Researcher: A binder to this mostly helical site on tail completion protein gp17, from an unclassified Sphingomonas, has to cover leucines and prolines while satisfying the charged and polar groups around them.

The target sequence is: MIEPKLYARLSTLCPNVYPNVAPANYKTPCAVYQCLETETFNTLDGYSNDSFVTFQISISSTVYREASNLARSIRNSLRDWQEDGVHAASWLNEVVAVDDTEDVTLHRIMLFFKFFTTD

The starting antibody Fv is: VH: QVQLVQSGAEVKKPGASVKVSCKVSGYDLDVYVLHWVRQAPGKGLEWMGGFNYAISYRIYAQKFQGRVTMTEDTSTDTAYMELSSLRSEDTAVYYCATEDLTSPSLGALEPWGRGTLVTVSS VL: QSALTQPPSASGSPGQSVTISCTGTSSDTGGFSYISWYQQHPGKAPKLMIYEVSKRPSGVPDRFSGSKSGNTASLTVSGLQAEDEADYYCSSYVKGPQYRVFGTGTKVTVL

Computed backbone of the complex, before any changes:
Amino acid sequence: MIEPKLYARLSTLCPNVYPNVAPANYKTPCAVYQCLETETFNTLDGYSNDSFVTFQISISSTVYREASNLARSIRNSLRDWQEDGVHAASWLNEVVAVDDTEDVTLHRIMLFFKFFTTD
Amino acid sequence: QVQLVQSGAEVKKPGASVKVSCKVSGYDLDVYVLHWVRQAPGKGLEWMGGFNYAISYRIYAQKFQGRVTMTEDTSTDTAYMELSSLRSEDTAVYYCATEDLTSPSLGALEPWGRGTLVTVSS
Amino acid sequence: QSALTQPPSASGSPGQSVTISCTGTSSDTGGFSYISWYQQHPGKAPKLMIYEVSKRPSGVPDRFSGSKSGNTASLTVSGLQAEDEADYYCSSYVKGPQYRVFGTGTKVTVL
Repeated sequence: MIEPKLYARLSTLCPNVYPNVAPANYKTPCAVYQCLETETFNTLDGYSNDSFVTFQISISSTVYREASNLARSIRNSLRDWQEDGVHAASWLNEVVAVDDTEDVTLHRIMLFFKFFTTD
Repeated sequence: QVQLVQSGAEVKKPGASVKVSCKVSGYDLDVYVLHWVRQAPGKGLEWMGGFNYAISYRIYAQKFQGRVTMTEDTSTDTAYMELSSLRSEDTAVYYCATEDLTSPSLGALEPWGRGTLVTVSS
Repeated sequence: QSALTQPPSASGSPGQSVTISCTGTSSDTGGFSYISWYQQHPGKAPKLMIYEVSKRPSGVPDRFSGSKSGNTASLTVSGLQAEDEADYYCSSYVKGPQYRVFGTGTKVTVL
């Protein structure tokens, strides 16, 4: 599975890494990774172990420069990412947002990647 | 090209403190980690801690927690490692090394400073 | 916290291959996929030879190669040359950004 490997890789760059949704007591700067889609392959012998998986990695910080620096480092780390079971990565898109409806302003940068993986 | 220039050798007595400097040049952006690694005579490499400039994040190896302080002076591009309550087993060469976070080279410490010999003797 | 275990020495004749192992004790490091290898000649600073298990930085000869299986990473030096006589250290992440551990070191002798 790619999720433990993605968690490990993000954790080398960001002190706070969360799956799916940040918990109520989350800390910034943080990265939240979420699987959006898995495209599987079947053969005449059934399901193959290969798939394309699409992830959103949402980076948040109260300091814009921290979010920007993290987005740069994470994008560069994932763009060339190859290890056992992770064969290729494609950077699809980047979206910037600001959330100031809470007690503090959060700067968000969302990275979208598609990975070619083997389970 | 990135260069690291370290301060000169020091001789200290037990119980004193030492402050080693590392001047960093050649980075266009502060998107890197500065690491401190020491090596006692005839021994292996030992990681002491580091400072992540990209997110202003500092971490010390557990062994050195409470004795080490890592600081930076952005006006001179110089990092400092201060080790207090020195003992004879703290005699070592102290290296700084960088990890470029703009590069797809996870876990790569390059370049290294030439090292600073700190001798603790009575 | 814990050092990575390496053999204290390894040797080979010129032109032969030498393989150095690096064994970790914890899969929760998350960093065994991110093993790096350093060469150190006497009196010199370490030099990066391999990062991310098997990748070579620019300027490192392709006779240096890295691999991993389970909790053991390996550095192989093929076509052994006199200048390859040095100490070699592996390094890995331990929980959290920039948290590192080094291996115990291996002295390579060219016979």

Where do they meet?

Modeller: All structures and binding outcomes here are computed, not measured. Numbering runs sequentially along each chain. VH CDR2 lies against target Pro15, Pro29, Glu66, Asn69 and Leu70, while VH CDR3 reaches target Arg9, Thr12, Asn76 and Asp80. The VL loops meet the stretch from target Arg9 to Pro15.

Researcher: The first step is VH Val31 to Thr, in CDR1, where valine rests on target Asn69. Is this predicted to strengthen or weaken binding?

Modeller: It is predicted to strengthen it greatly, and the variant becomes the current lead. The threonine makes no lasting target contact, but VH Asp30 now lies against target Asn69, and VH Ser56 hydrogen-bonds to target Glu66. Exchanging a methyl for a hydroxyl may let the neighbouring loops settle differently.

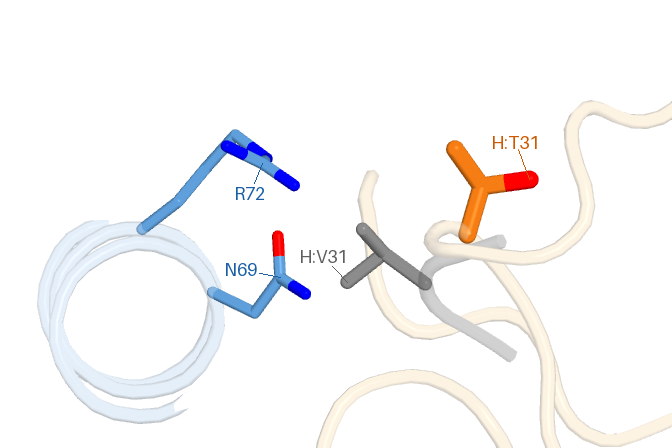
VH Val31 to Thr near target Asn69 and Arg72, with the old side chain gray, the new one orange and target residues blue. These views use one predicted model apiece and draw its polar contacts as dashes; the text follows the consensus of the predictions, so the two can differ.

Researcher: Assume VH Leu106, which touches target Arg9 from CDR3, goes to Val. Is binding predicted to drop?

Modeller: No, it is predicted to stay about level, and the lead keeps leucine. Valine touches target Thr12 instead, so the shorter hydrophobe seems to trade one contact for a comparable one.

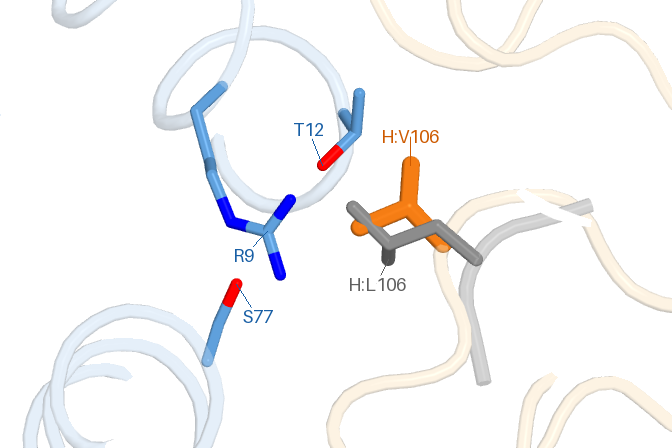
VH Leu106 to Val, with target Arg9, Thr12 and Ser77.

Researcher: Judge VH Glu99 to Arg, at the start of CDR3, where glutamate has no stable target contact. Does binding drop?

Modeller: Yes, predicted binding drops steeply, so glutamate stays. No reliable bound arrangement emerges, leaving no contacts to explain the loss. A longer side chain of opposite charge may disturb the loop's support.

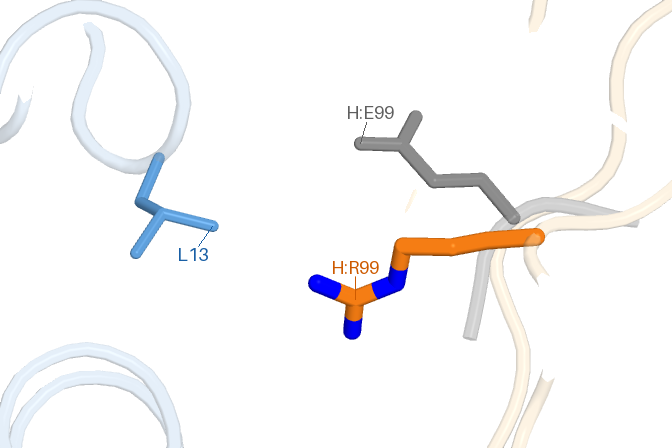
VH Glu99 to Arg, with target Leu13 and the variant overlaid on the earlier pose.

Researcher: VH Ala54, in CDR2, sits against target Asn69 and forms a backbone hydrogen bond with it. Is Ala54 to Phe expected to strengthen or weaken binding?

Modeller: It is expected to weaken it greatly, and is set aside. The variant cannot be placed on the target with confidence. With the backbone so near the helix, there is probably no room for a ring.

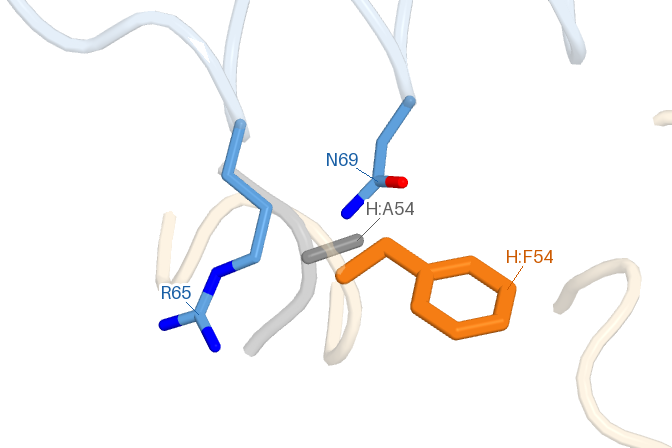
VH Ala54 to Phe, with target Arg65 and Asn69.

Researcher: Suppose VH Leu106 goes to Ile, changing the side chain against target Arg9. Is binding predicted to fall?

Modeller: No, the prediction is about the same, and the lead is unchanged. Isoleucine touches both target Arg9 and Thr12. As with valine, the exact aliphatic shape appears to matter little.

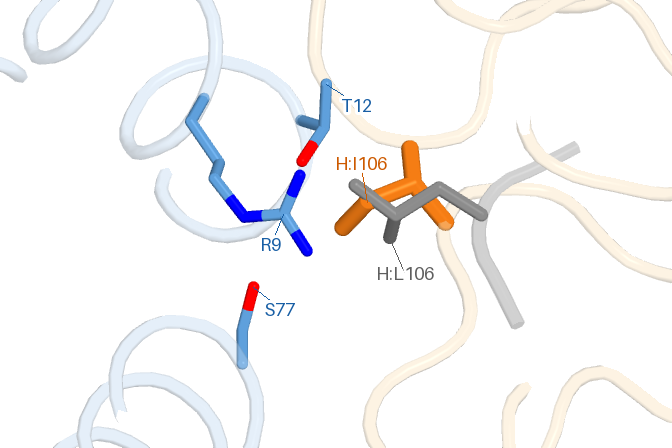
VH Leu106 to Ile, with target Arg9, Thr12 and Ser77.

Researcher: Judge VH Ile55 to Phe, where the CDR2 isoleucine nestles against target Pro15, Pro29 and Glu66. Does binding drop?

Modeller: Yes, modelled binding drops sharply, and isoleucine stays. No dependable complex emerges. Phenylalanine is also hydrophobic, so its larger, flat shape is the likely problem.

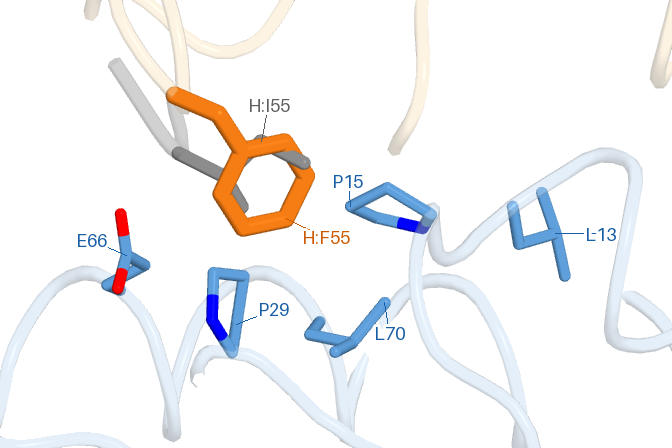
VH Ile55 to Phe, with target Leu13, Pro15, Pro29, Glu66 and Leu70.

Researcher: Against those same target prolines and glutamate, is VH Ile55 to His predicted to strengthen or weaken binding?

Modeller: It is predicted to weaken it severely, so the lead stands. The placement is again uncertain. Both a polar and a nonpolar ring fare poorly, suggesting that this patch suits a branched aliphatic group.

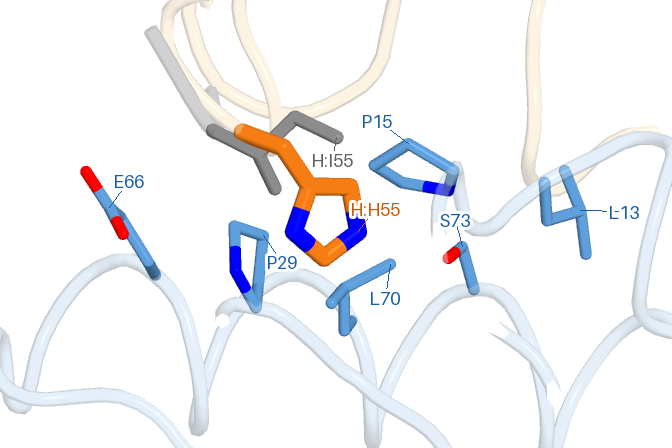
VH Ile55 to His, overlaid on the earlier pose, with target Leu13, Pro15, Pro29, Glu66, Leu70 and Ser73.

Researcher: VL Tyr34, in CDR1, lies against target Arg9 and Thr12 and hydrogen-bonds to target Glu83. Assume Tyr34 to Leu. Is binding predicted to drop?

Modeller: Yes, a large drop is predicted, and tyrosine stays. Leucine retains only target Thr12. VH Leu106 gains target Leu13, but VH Asp30 leaves target Asn69, and the hydrogen bonds from VH Ser56 and Thr102 to the target disappear. Tyrosine's ring and hydroxyl may help orient the whole Fv.

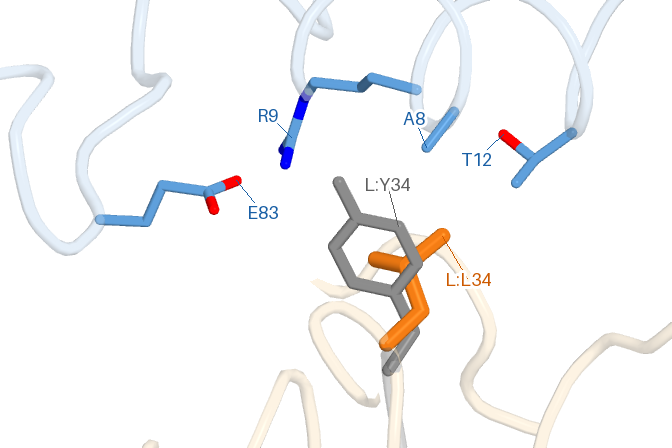
VL Tyr34 to Leu, with target Ala8, Arg9, Thr12 and Glu83.

Researcher: Judge VH Ala54 to Asp, back at the close contact with target Asn69. Does binding drop?

Modeller: Yes, computed binding falls a long way, and alanine remains. There is no trustworthy pose to inspect. A carboxylate here would plausibly be both crowded and costly to strip of water.

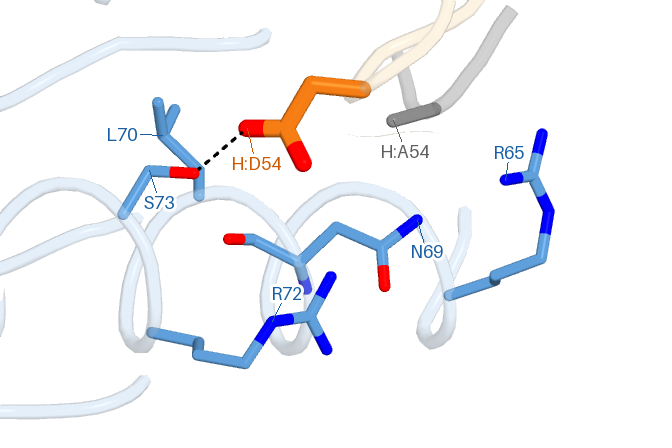
VH Ala54 to Asp, with target Arg65, Asn69, Leu70, Arg72 and Ser73.

Researcher: VL Pro97, in CDR3, covers target Thr12, Leu13, Cys14 and Pro15. Is Pro97 to Ser predicted to strengthen or weaken binding?

Modeller: It is predicted to weaken it greatly, and is not kept. Serine only grazes target Ser11 and Thr12. VH Leu101, VH Thr102 and VL Gln98 gain contacts, but VH Asp30 and Ser56 lose theirs with target Asn69 and Glu66. Serine probably offers too little nonpolar surface to replace the ring.

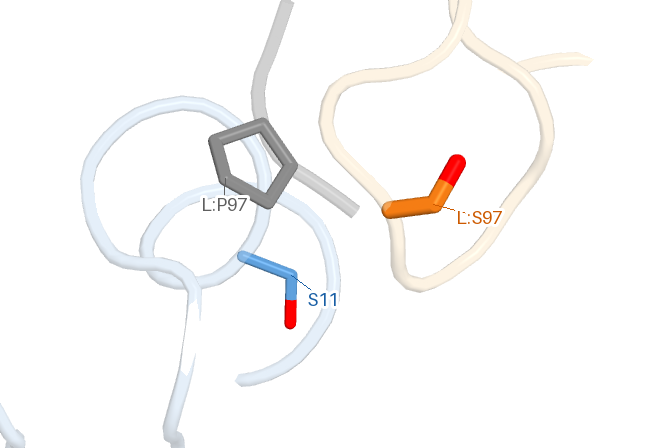
VL Pro97 to Ser, with target Ser11 and the old binder overlaid on the new pose.

Researcher: Assume VH Ala54 to Gln, putting a neutral amide where the methyl meets target Asn69. Is binding predicted to drop?

Modeller: Yes, it is predicted to drop heavily, so the lead is unchanged. Again no convincing pose emerges. Aromatic, acidic and neutral polar replacements all fare badly, which points to size as the limit.

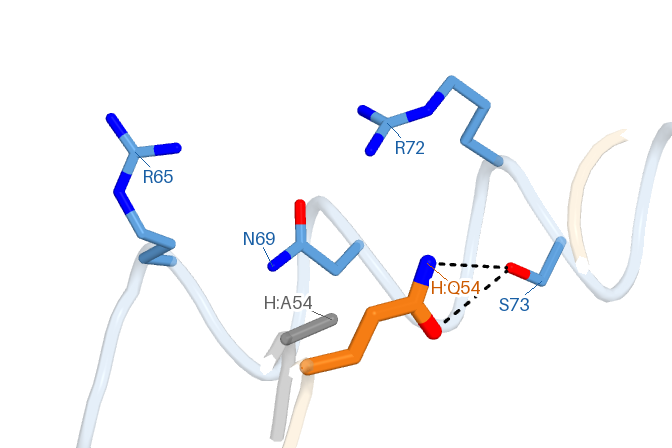
VH Ala54 to Gln, with target Arg65, Asn69, Arg72 and Ser73.

Researcher: Judge VL Pro97 to Tyr, replacing the ring that spans target Thr12 to Pro15. Does binding drop?

Modeller: No, predicted binding climbs, and this becomes the current lead, with VH Thr31 retained. Tyrosine lies along the helix at target Tyr7, Ala8, Ser11 and Thr12. VL Gln98 gains hydrogen bonds to the backbone of target Ser11 and Cys14, while VL Tyr34 loses target Arg9. The broad ring and its neighbour's new bonds likely outweigh that loss.

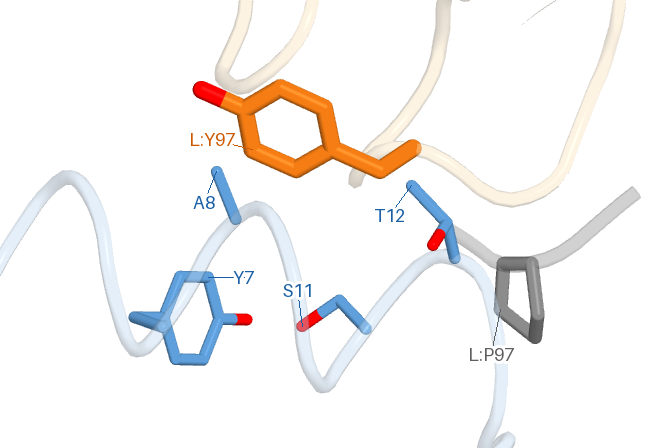
VL Pro97 to Tyr, with target Tyr7, Ala8, Ser11 and Thr12 and the old binder overlaid on the new pose.

Researcher: With that tyrosine on the target helix, is VL Tyr97 to Val predicted to strengthen or weaken binding?

Modeller: It is predicted to weaken it, so tyrosine stays. Valine just brushes target Ser11. VL Tyr34 regains target Arg9, and VL Gln98 bonds to the backbone of target Thr12 in place of Cys14. Like serine, valine seems too short to cover this surface.

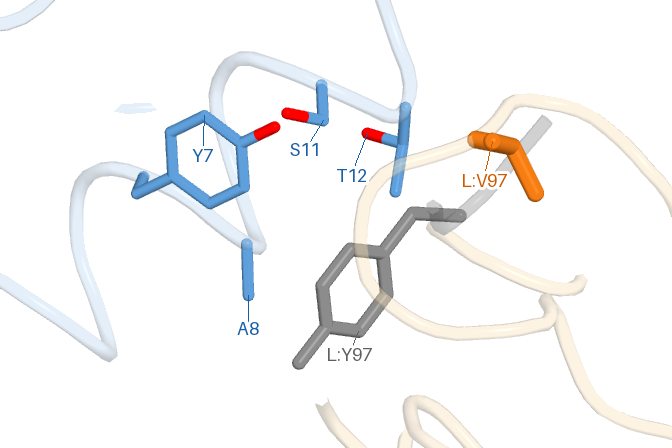
VL Tyr97 to Val, with target Tyr7, Ala8, Ser11 and Thr12.

Researcher: In the current lead, VH Tyr53 of CDR2 has a backbone hydrogen bond to target Arg65. Assume Tyr53 to Phe. Is binding predicted to drop?

Modeller: Yes, it is predicted to drop, and the substitution is left out. That bond survives, but VH Asp30 loses its backbone hydrogen bond to target Arg72, and VH Pro104 leaves target Leu13 and Ser73. The hydroxyl may help position the surrounding loops.

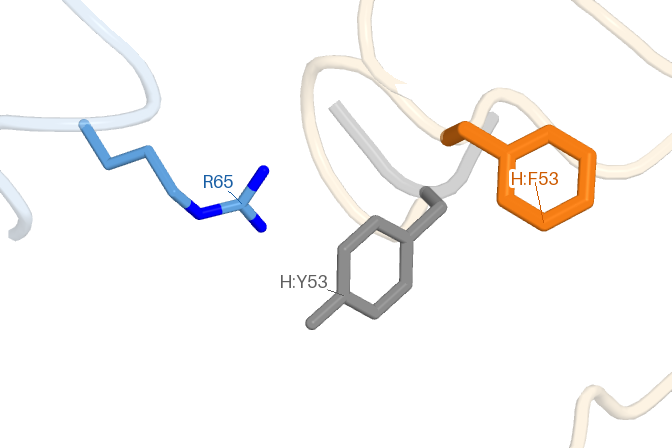
VH Tyr53 to Phe, with target Arg65.

Researcher: Judge VL Tyr93 to Thr, where the CDR3 tyrosine leans on target Thr12. Does binding drop?

Modeller: Yes, modelled binding drops, and the lead stands. Threonine has no persistent target contact. VL Tyr34 trades its hydrogen bond with target Glu83 for one to the backbone of target Arg9, and VL Lys55 comes near that arginine's like charge. VL Gln98 gains target Pro15, while VH Pro104 loses target Ser73. The missing ring probably lets VL shift unfavorably.

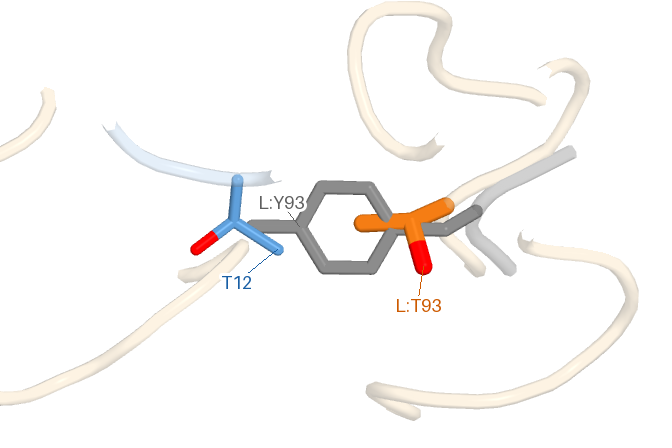
VL Tyr93 to Thr, with target Thr12.

Researcher: Is VH Tyr53 to Arg, at the backbone link to target Arg65, predicted to strengthen or weaken binding?

Modeller: It is predicted to weaken it, so tyrosine remains. The new arginine holds no stable target contact. VH Thr31 takes over target Asn69 from VH Asp30, which also loses target Arg72, and VH Pro104 leaves target Leu13. Repulsion from target Arg65 may contribute, though the phenylalanine result suggests that losing tyrosine is itself costly.

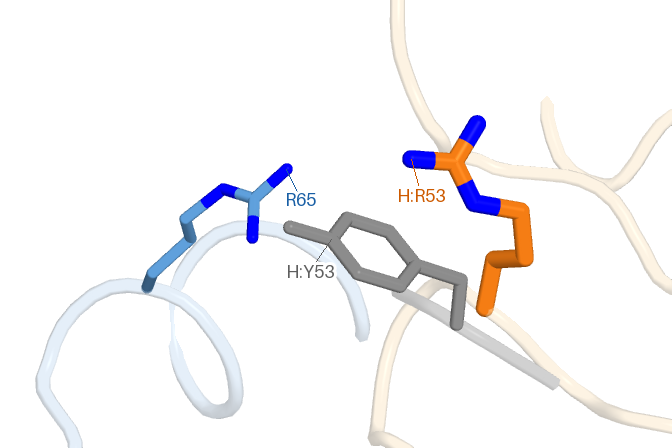
VH Tyr53 to Arg, with target Arg65.

Researcher: Assume VL Thr29 to Ile, at a CDR1 position with no lasting target contact. Is binding predicted to drop?

Modeller: Yes, it is predicted to drop sharply, and threonine stays. Isoleucine does not engage the target either, yet VL Tyr97 loses target Tyr7 and Ala8, and VH Pro104 loses target Ser73. The effect looks indirect, perhaps through altered loop shape.

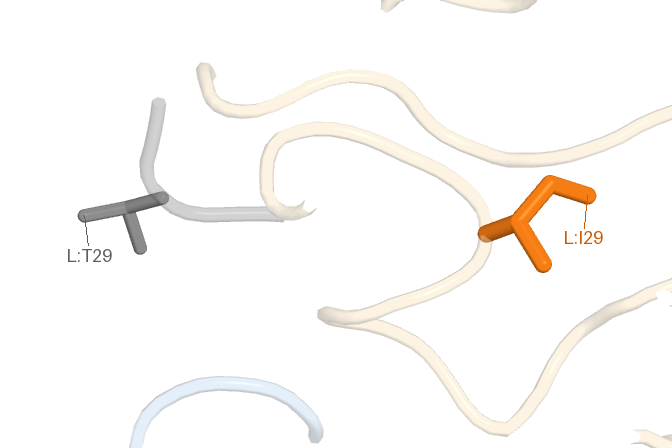
VL Thr29 to Ile, with the old binder overlaid on the new pose.

Researcher: Which design is best overall?

Modeller: The one carrying VH Val31 to Thr and VL Pro97 to Tyr. Its predicted binding is far better than the starting design's, and its interface is modelled with confidence.

Its sequence is: VH: QVQLVQSGAEVKKPGASVKVSCKVSGYDLDTYVLHWVRQAPGKGLEWMGGFNYAISYRIYAQKFQGRVTMTEDTSTDTAYMELSSLRSEDTAVYYCATEDLTSPSLGALEPWGRGTLVTVSS VL: QSALTQPPSASGSPGQSVTISCTGTSSDTGGFSYISWYQQHPGKAPKLMIYEVSKRPSGVPDRFSGSKSGNTASLTVSGLQAEDEADYYCSSYVKGYQYRVFGTGTKVTVL

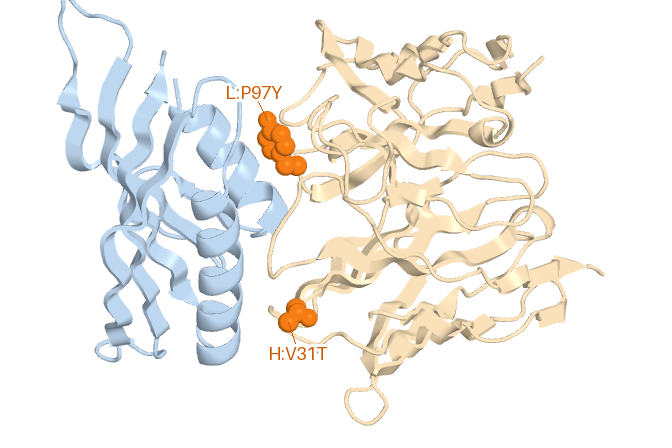
The whole final complex, with the target pale blue, the binder pale orange and the side chains that differ from the start as orange spheres.

Researcher: What does this target want from a binder?

Modeller: In VH, the predictions favor a closely fitted CDR2: tyrosine at 53, a small alanine at 54 against target Asn69, and branched isoleucine at 55 on the target prolines. They prefer threonine to valine at VH 31, while VH 106 accepts leucine, isoleucine or valine. In VL, they favor tyrosines at 34, 93 and 97, along the helix bearing target Ala8 and Thr12.

Salt bridges from VH Asp30 to target Arg65 and from VL Glu52 to target Arg9 also support the modelled interface, as do packing by VH Pro104 and hydrogen bonds from VH Ser56, VH Thr102 and VL Gln98, though no substitution tests these directly.

The predictions disfavor larger residues at VH 54, rings at VH 55 and smaller replacements for the VL tyrosines. Positions without direct contacts need care too, since arginine at VH 99 and isoleucine at VL 29 each bring a large predicted loss.